Researcher: The target is AB1gp38: MTQSYSKDEMKEKFLSGMRCLVDYWSKQAGSDKDKLEGLSHSILCMIDGVSSAMPCAIDLVLRPHPDDKQYHIDNEEQWVEDGMCINDDVYLHEGFYK

The starting antibody Fv, numbered sequentially along each chain, is: VH: QVQLQESGPGLVKPSETLSLTCTVSGFSVSDYYWHWVRQAPGKGLEWLGVITRRGSTTYNTPFTSRLTISVDTSKNQFSLKLSSVTAADTAVYYCAREEKSYFDHWGQGTLVTVSS VL: EIVLTQSPDFQSVTPKEKVTITCRASQSVFLFLHWYQQKPDQSPKLLIKHTSGLQSGIPSRFSGSGSGTDFTLTINSLEAEDAATYYCQQTVSSPWTFGQGTKLEIK

A model of the two together, with the target as the first chain:
Amino acid sequence: MTQSYSKDEMKEKFLSGMRCLVDYWSKQAGSDKDKLEGLSHSILCMIDGVSSAMPCAIDLVLRPHPDDKQYHIDNEEQWVEDGMCINDDVYLHEGFYK
Amino acid sequence: QVQLQESGPGLVKPSETLSLTCTVSGFSVSDYYWHWVRQAPGKGLEWLGVITRRGSTTYNTPFTSRLTISVDTSKNQFSLKLSSVTAADTAVYYCAREEKSYFDHWGQGTLVTVSS
Amino acid sequence: EIVLTQSPDFQSVTPKEKVTITCRASQSVFLFLHWYQQKPDQSPKLLIKHTSGLQSGIPSRFSGSGSGTDFTLTINSLEAEDAATYYCQQTVSSPWTFGQGTKLEIK
């Protein structure tokens, strides 16, 4: 029967997808800035799950150091909540160009 | 190899709900973003909305109150419901697959006529 | 909403000639402008993605150029089978929009 993807297979799919996007955008016409933004948008598409390069979406989950919250509270600063996913309800590629 | 096929009634009465299904073969409906686009006879293309692999939807502004796009992973399908139709909703309806913000595959289209 | 205006609406052309179709956006769409071909009673077919990227299986006589607000689809040496309606599409901002179309006919 079939097996699940290994971790190494998924790492290679991700890295290969990024290399293919670099090759694709390097060949497009336009200013360097436009192409770099296009590449960035395409990488976000790959993360958000709108790319054939990946068989699934990727969650971007924030992982601050466990001691940072109390340190920042003590200094009256903002802090990052552990475990917050920033792309599970608003897709990042759709917001890239505001 | 990859195919999208629209299906549903070709005739709908005014004020009723237009309901269409897009059957996906060659790919899992869970792997991509899926769109509906329509084209009134003799007119141009109009984007209706999208459903993502996580089930989130975005609709074109005129349709936000009437349009529902949904996915059925067990049947490898996604669907469109448009309520309270009028003659202005007569069109060929296409499903489309998004790849990096462009449509690389389209269904063959199905004409839906709204007639009293 | 970003409005795309194509020019011309209609053009009658001779085979082997060079054809240019333009698409102007009401605000910048950067490189996120795509071109589709639609023949009578058929679904649209992707020709050019991201302004200048030729889609696999599309003849090399098709090319795209531009950036920002002004874009061009070019057909070098028109073939009879290229008689169709051509649409530009922007995908930088929701709602995604199409141009009104340019119909090409063969003389």

Modeller: The structures here are computed, and every binding outcome is inferred from them rather than measured.

Researcher: In the binder's heavy chain, H:Y33 touches target V50, Y91 and H93 and hydrogen-bonds to the D48 backbone, while H:R53 bonds to the backbone of target G49 and C56. Is H:Y33T/H:R53K neutral for binding?

Modeller: Yes, it is predicted to be about neutral, so the start remains the incumbent. H:T33 keeps V50 and bonds to Y91, which loses its bond to H:T52. H:K53 retains the G49 bond. The new polar contact may partly offset the losses.

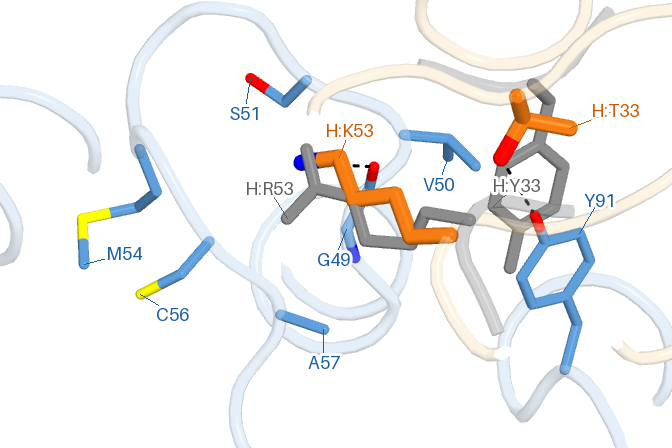
H:Y33T/H:R53K near target G49, V50, C56 and Y91, with old side chains gray, new ones orange and target residues blue. Throughout, dashed lines are the polar contacts of just the one model drawn; a bond that most other predictions lack is treated as absent in the text.

Researcher: H:E99 in CDR-H3 touches target S51 and bonds to the S52 backbone. In the light chain, L:H50 bonds to target Y24 and rests against W25. Keep, cut or indifferent on H:E99V/L:H50T?

Modeller: Cut; predicted binding is far worse, and no reliable complex emerges. Losing hydrogen bonds at two sites could explain it, but neither replacement is isolated.

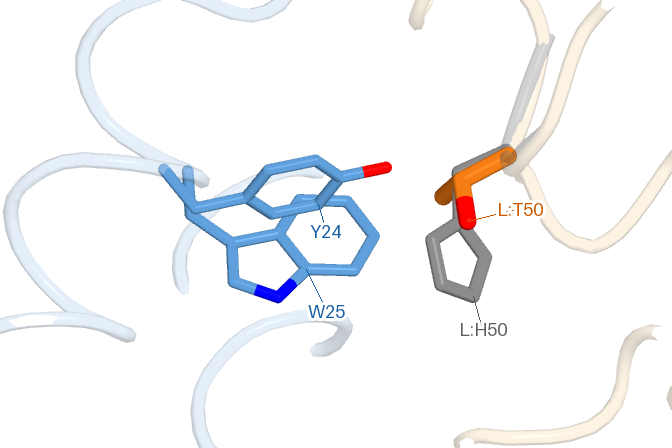
L:H50T laid onto the incumbent's pose, beside target Y24 and W25.

Researcher: L:F30 in CDR-L1 lies against target Y97. Is binding up, down or flat after L:F30E?

Modeller: Sharply down in the prediction, with no dependable pose. A charged carboxylate is probably a poor substitute for a ring against tyrosine, and nearby target D34 and E37 may repel it.

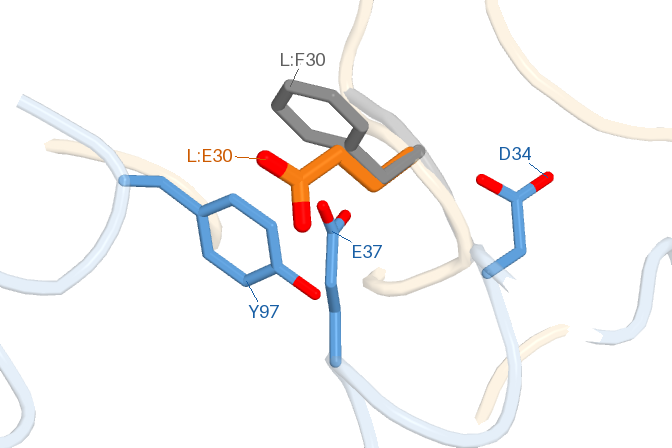
L:F30E laid onto the incumbent's pose, near target D34, E37 and Y97.

Researcher: In CDR-H1, H:Y32 touches target S52, and H:Y33 has its D48 bond and ring contacts. How does H:Y32Q/H:Y33F affect affinity?

Modeller: Predicted affinity increases, and this mutant becomes the incumbent. H:Q32 meets target V50, and H:F33 keeps V50, Y91 and H93. H:E99 gains a bond to target S52, and H:K100 a contact with S51. The hydroxyl at H:33 appears dispensable, though either replacement could supply the gain.

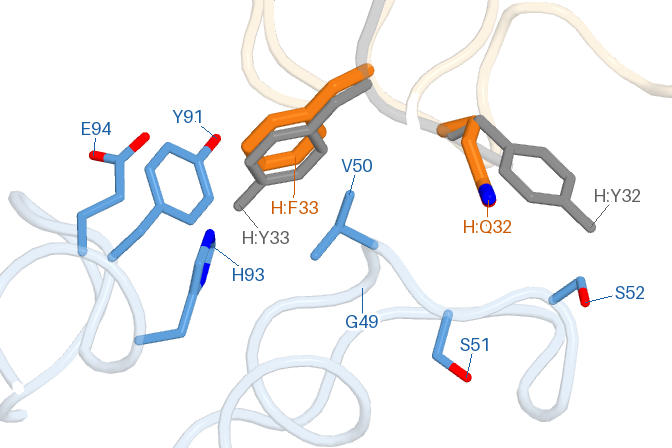
H:Y32Q/H:Y33F with target V50, S52, Y91 and H93.

Researcher: H:F33 holds those ring contacts, and L:L31 touches target D34 and K35. H:F33L/L:L31Y would impair recognition. True?

Modeller: True, modelled recognition is severely impaired, and the binder's placement is uncertain. Leucine may cover the ring's patch poorly, or tyrosine may crowd the target helix.

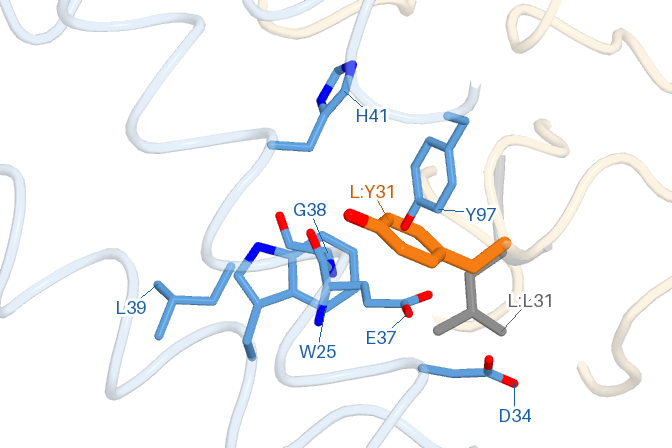
L:L31Y laid onto the incumbent's pose, near target W25, D34 and G38.

Researcher: H:R54 bonds to target Y91 and the N87 backbone, H:E98 touches V50, and the L:G53 backbone bonds to Q28. Is H:R54S/H:E98S/L:G53Q neutral?

Modeller: No, it is predicted to be highly detrimental, leaving no trustworthy pose. Serine lacks arginine's reach and charge beside acidic target D59 and D88, which may matter, but the other replacements could contribute.

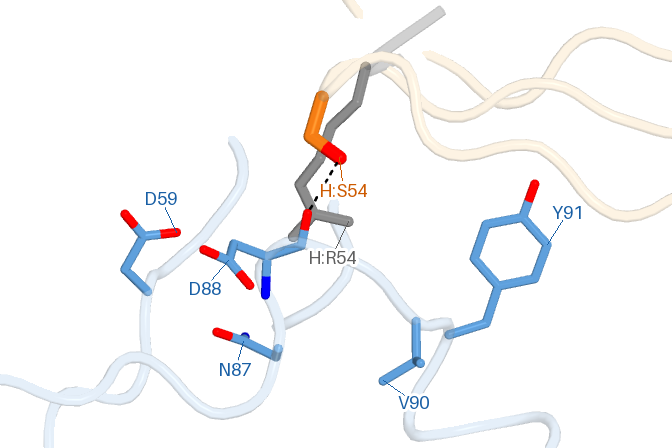
H:R54S with target D59, N87, D88 and Y91.

Researcher: H:R53 rests on target G49, C56 and A57, H:E98 on V50, and L:F32 on H41 and Y97. Your call on H:R53F/H:E98N/L:F32S: keep, cut or indifferent?

Modeller: Cut; computed binding worsens greatly, with no settled arrangement. One possible cause is that serine leaves H41 and Y97 uncovered, although the effects cannot be separated.

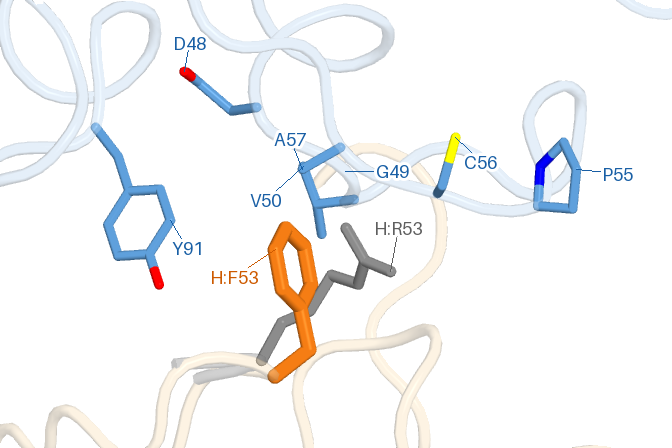
H:R53F laid onto the incumbent's pose, near target G49, A57 and Y91.

Researcher: H:R97 only grazes target S52. The binder's L:S52 bonds to target Q28 and the A29 backbone. Up, down or flat after H:R97K/L:S52W?

Modeller: Far down, by prediction, and new contacts cannot be assigned. Tryptophan may not fit where a small hydroxyl makes close hydrogen bonds, but H:R97K is a confounder.

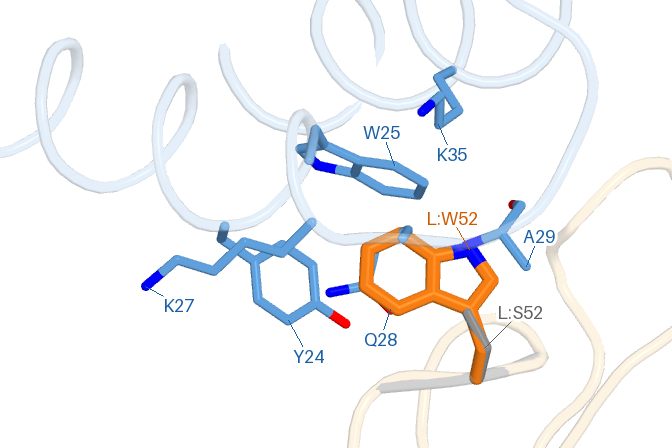
L:S52W laid onto the incumbent's pose, near target Q28, A29 and K35.

Researcher: Evaluate L:S52Y alone, replacing that same partner of target Q28 and A29.

Modeller: Expected affinity decreases steeply, again without a reliable pose. A bulky ring here is enough to do the damage, probably because its hydroxyl sits too far out to reproduce serine's bonds.

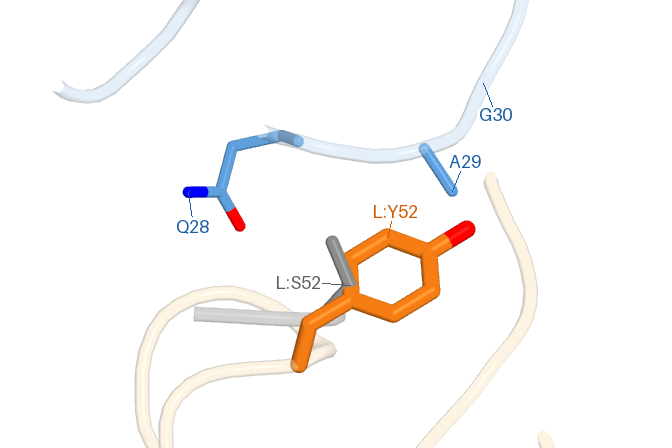
L:S52Y with target Q28, A29 and G30.

Researcher: H:F33 contacts target V50, Y91 and H93, L:F32 contacts H41 and Y97, and L:G53 bonds to Q28. H:F33R/L:F32Y/L:G53F would impair recognition. True?

Modeller: True, predicted recognition suffers greatly, and no convincing complex forms. Placing a charge against V50 or adding bulk at the glycine could each be responsible.

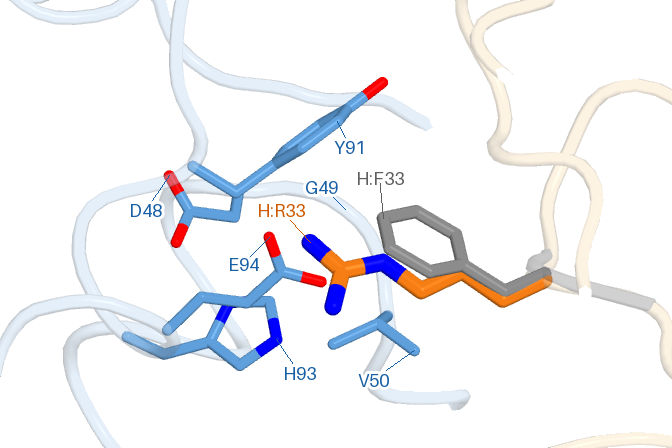
H:F33R laid onto the incumbent's pose, near target V50, Y91 and H93.

Researcher: In CDR-H2, H:T52 bonds to target Y91, and H:R53 lies on G49, C56 and A57. H:E98 touches target V50. Is H:T52Y/H:R53S/H:E98Y neutral?

Modeller: Yes, roughly neutral as modelled, so the incumbent stays. H:Y52 touches target Y91 and bonds to E94, and H:Y98 keeps V50 and bonds to H93. However, H:S53 hardly reaches the target, and H:E99 loses a bond to target S52. Gains and losses plausibly cancel.

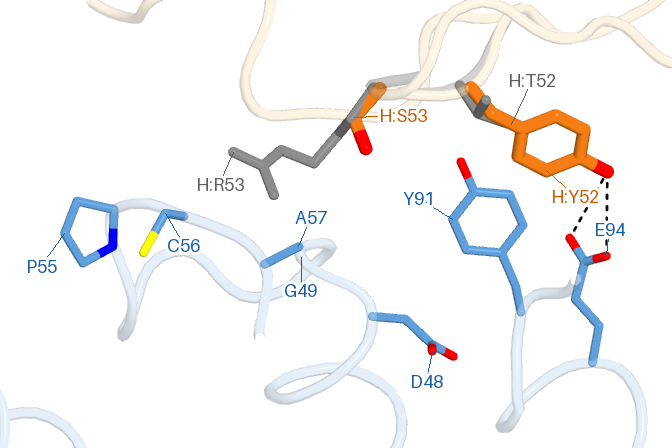
H:T52Y/H:R53S with target G49, A57, Y91 and E94.

Researcher: H:K100 touches target L21, S42, C45 and S51 and pairs backbones with V50. L:F32 lies against target H41 and Y97. Keep, cut or indifferent on H:K100E/L:F32L?

Modeller: Keep; predicted binding improves, making this the incumbent. H:E100 bonds to S42 while retaining C45 and the backbone pairing. L:L32 keeps both partners, so it apparently needs no ring. The S42 bond may help, but neither replacement can take sole credit.

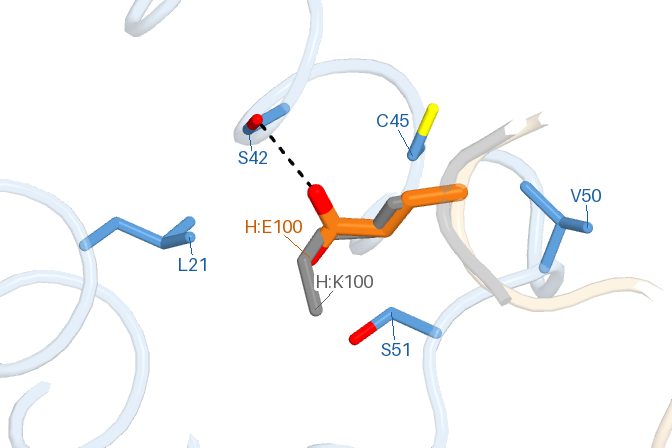
H:K100E with target L21, S42, C45 and V50.

Researcher: H:E99 bonds to both the side chain and backbone of target S52, and L:S52 to target Q28 and A29. Up, down or flat after H:E99L/L:S52T?

Modeller: Down, as computed. H:L99 touches only target S51, L:T52 keeps only the Q28 bond, and H:Q32 loses V50. Leucine's side chain cannot hydrogen-bond and threonine adds a branch, so lost polar contacts are the likely cost.

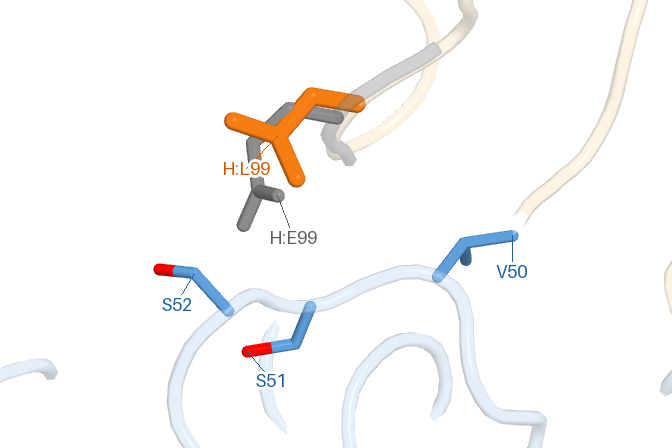
H:E99L with target V50, S51 and S52.

Researcher: H:D31 in CDR-H1 just brushes target G49 and P55. What does H:D31R do to affinity?

Modeller: Modelled affinity increases, and the mutant takes over as incumbent. H:R31 bonds to the target M54 backbone and lies against P55. H:Q32 gains a backbone pairing with target G49, while H:R53 loses its bond there. Arginine's length and hydrogen-bond donors probably let it engage a carbonyl that aspartate cannot.

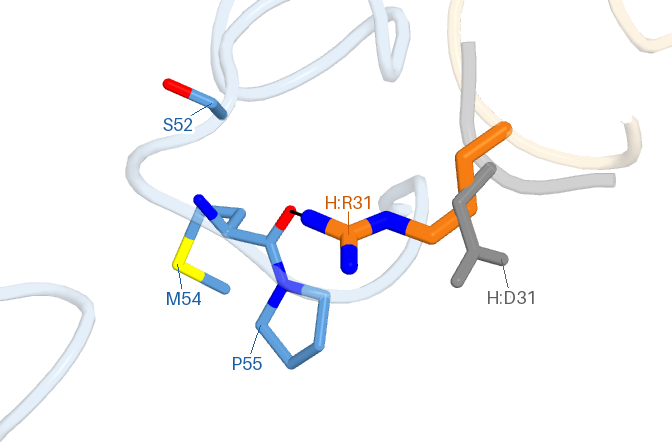
H:D31R with target S52, M54 and P55.

Researcher: L:L32 sits against target H41 and Y97. L:L32K would impair recognition. True?

Modeller: True, recognition is predicted to be impaired. Lysine keeps both contacts and even bonds to H41, but H:R54 loses contact with target Y91, and L:L31 with W25. The added bond may not repay the cost of partly burying a charge.

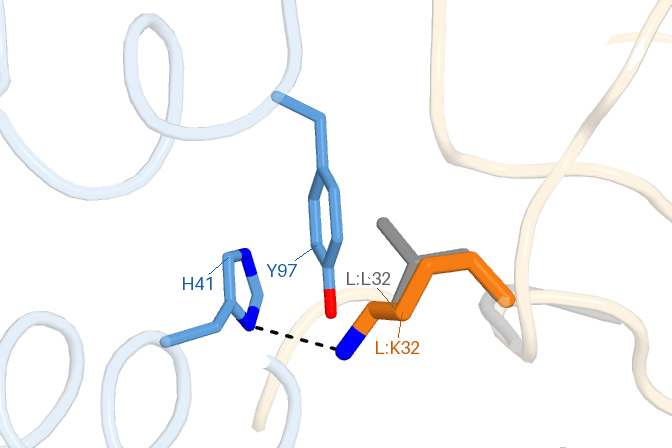
L:L32K with target H41 and Y97.

Researcher: H:S101 skims target H41 and H93, and the L:G53 backbone bonds to Q28. Is H:S101G/L:G53K neutral?

Modeller: No, it is detrimental in the prediction. H:G101 makes no stable contact, and L:K53 touches target Y24 and Q28 without the bond. Also lost are the bonds from L:S52 to target A29 and H:Q32 to G49, and the H:R54 contact with Y91. Adding or removing glycine may shift these loops.

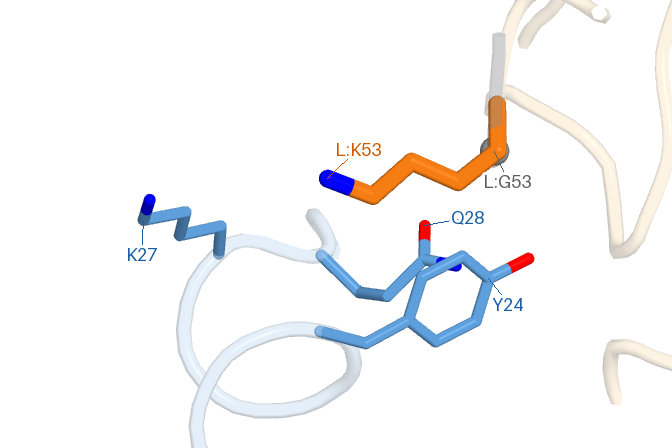
L:G53K with target Y24, K27 and Q28.

Researcher: H:T52 bonds to target Y91, H:R53 touches G49 and A57, and H:E100 bonds to S42 and the V50 backbone. Evaluate H:T52R/H:R53F/H:E100R.

Modeller: Predicted affinity increases, giving a new incumbent. H:R52 rests on target Y91 and forms a salt bridge with E94, and H:F53 covers D48, G49, A57 and Y91. H:R100 keeps both bonds and reaches target L21 and S51. H:Q32 also gains contact with target S52, and H:E99 a bond to S51. Charge pairing and broader packing may both help. H:R53F also appears in a mutant that fares badly, so that result probably reflects its companions or context.

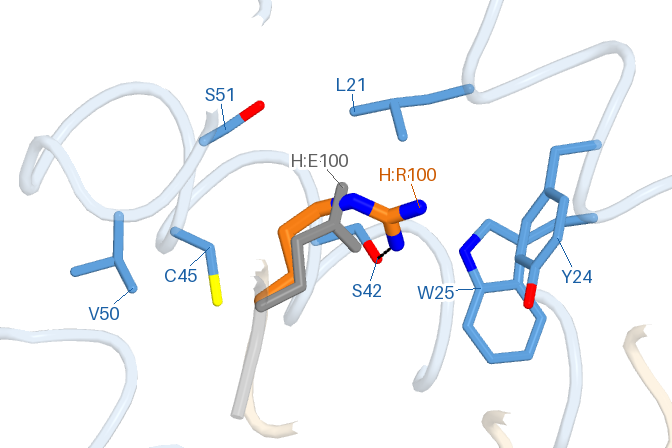
H:E100R with target L21, S42, C45, V50 and S51.

Researcher: H:F33 still contacts target V50, Y91 and H93, and H:R97 lightly touches target S52. Keep, cut or indifferent on H:F33L/H:R97K?

Modeller: Cut; expected binding worsens. H:L33 retains only V50, H:K97 has no lasting contact, and the latest gains at H:Q32 and H:E99 disappear. Leucine probably cannot span the ring's patch, though H:R97 might also support its loop.

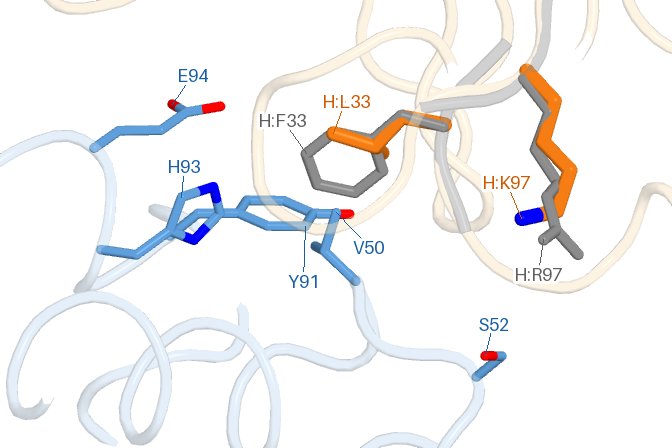
H:F33L/H:R97K with target V50, S52, Y91 and H93.

Researcher: Which design is best overall?

Modeller: The incumbent, carrying H:D31R/H:Y32Q/H:Y33F/H:T52R/H:R53F/H:K100R/L:F32L. It is predicted to bind far better than the start, with a confidently modelled interface: VH: QVQLQESGPGLVKPSETLSLTCTVSGFSVSRQFWHWVRQAPGKGLEWLGVIRFRGSTTYNTPFTSRLTISVDTSKNQFSLKLSSVTAADTAVYYCAREERSYFDHWGQGTLVTVSS VL: EIVLTQSPDFQSVTPKEKVTITCRASQSVFLLLHWYQQKPDQSPKLLIKHTSGLQSGIPSRFSGSGSGTDFTLTINSLEAEDAATYYCQQTVSSPWTFGQGTKLEIK

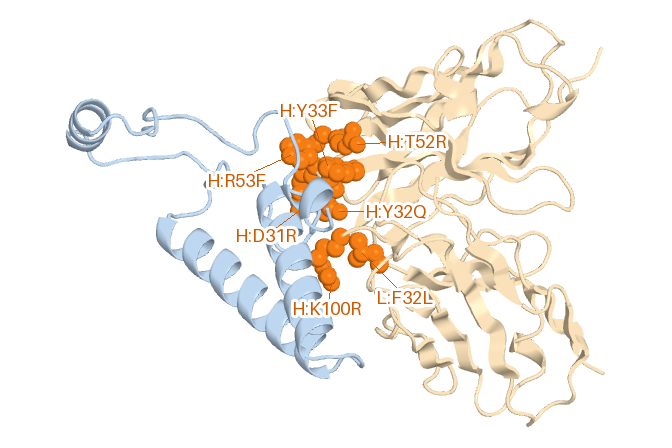
The whole final complex, with the target pale blue, the binder pale orange and side chains that differ from the start as orange spheres.

Researcher: What does this target want from a binder?

Modeller: The predictions favor a heavy chain that grips the target loop from G49 to P55 through hydrogen bonds, many to its backbone, using arginine at H:31, glutamine at H:32 and glutamate at H:99. H:100 suits a long side chain that bonds to target S42, and either charge can serve. Around target Y91, they favor phenylalanine at H:33 and H:53, with arginines at H:52 and H:54 facing E94 and D59.

On the light chain, they favor a ring at L:30 and a nonpolar residue at L:32 against target Y97, histidine at L:50 by Y24, and small serine and glycine at L:52 and L:53 by Q28.

Single replacements argue most directly against glutamate at L:30, lysine at L:32 and a bulky ring at L:52. Combined replacements suggest, less certainly, avoiding leucine at H:33, nonpolar residues at H:99 and anything larger than glycine at L:53.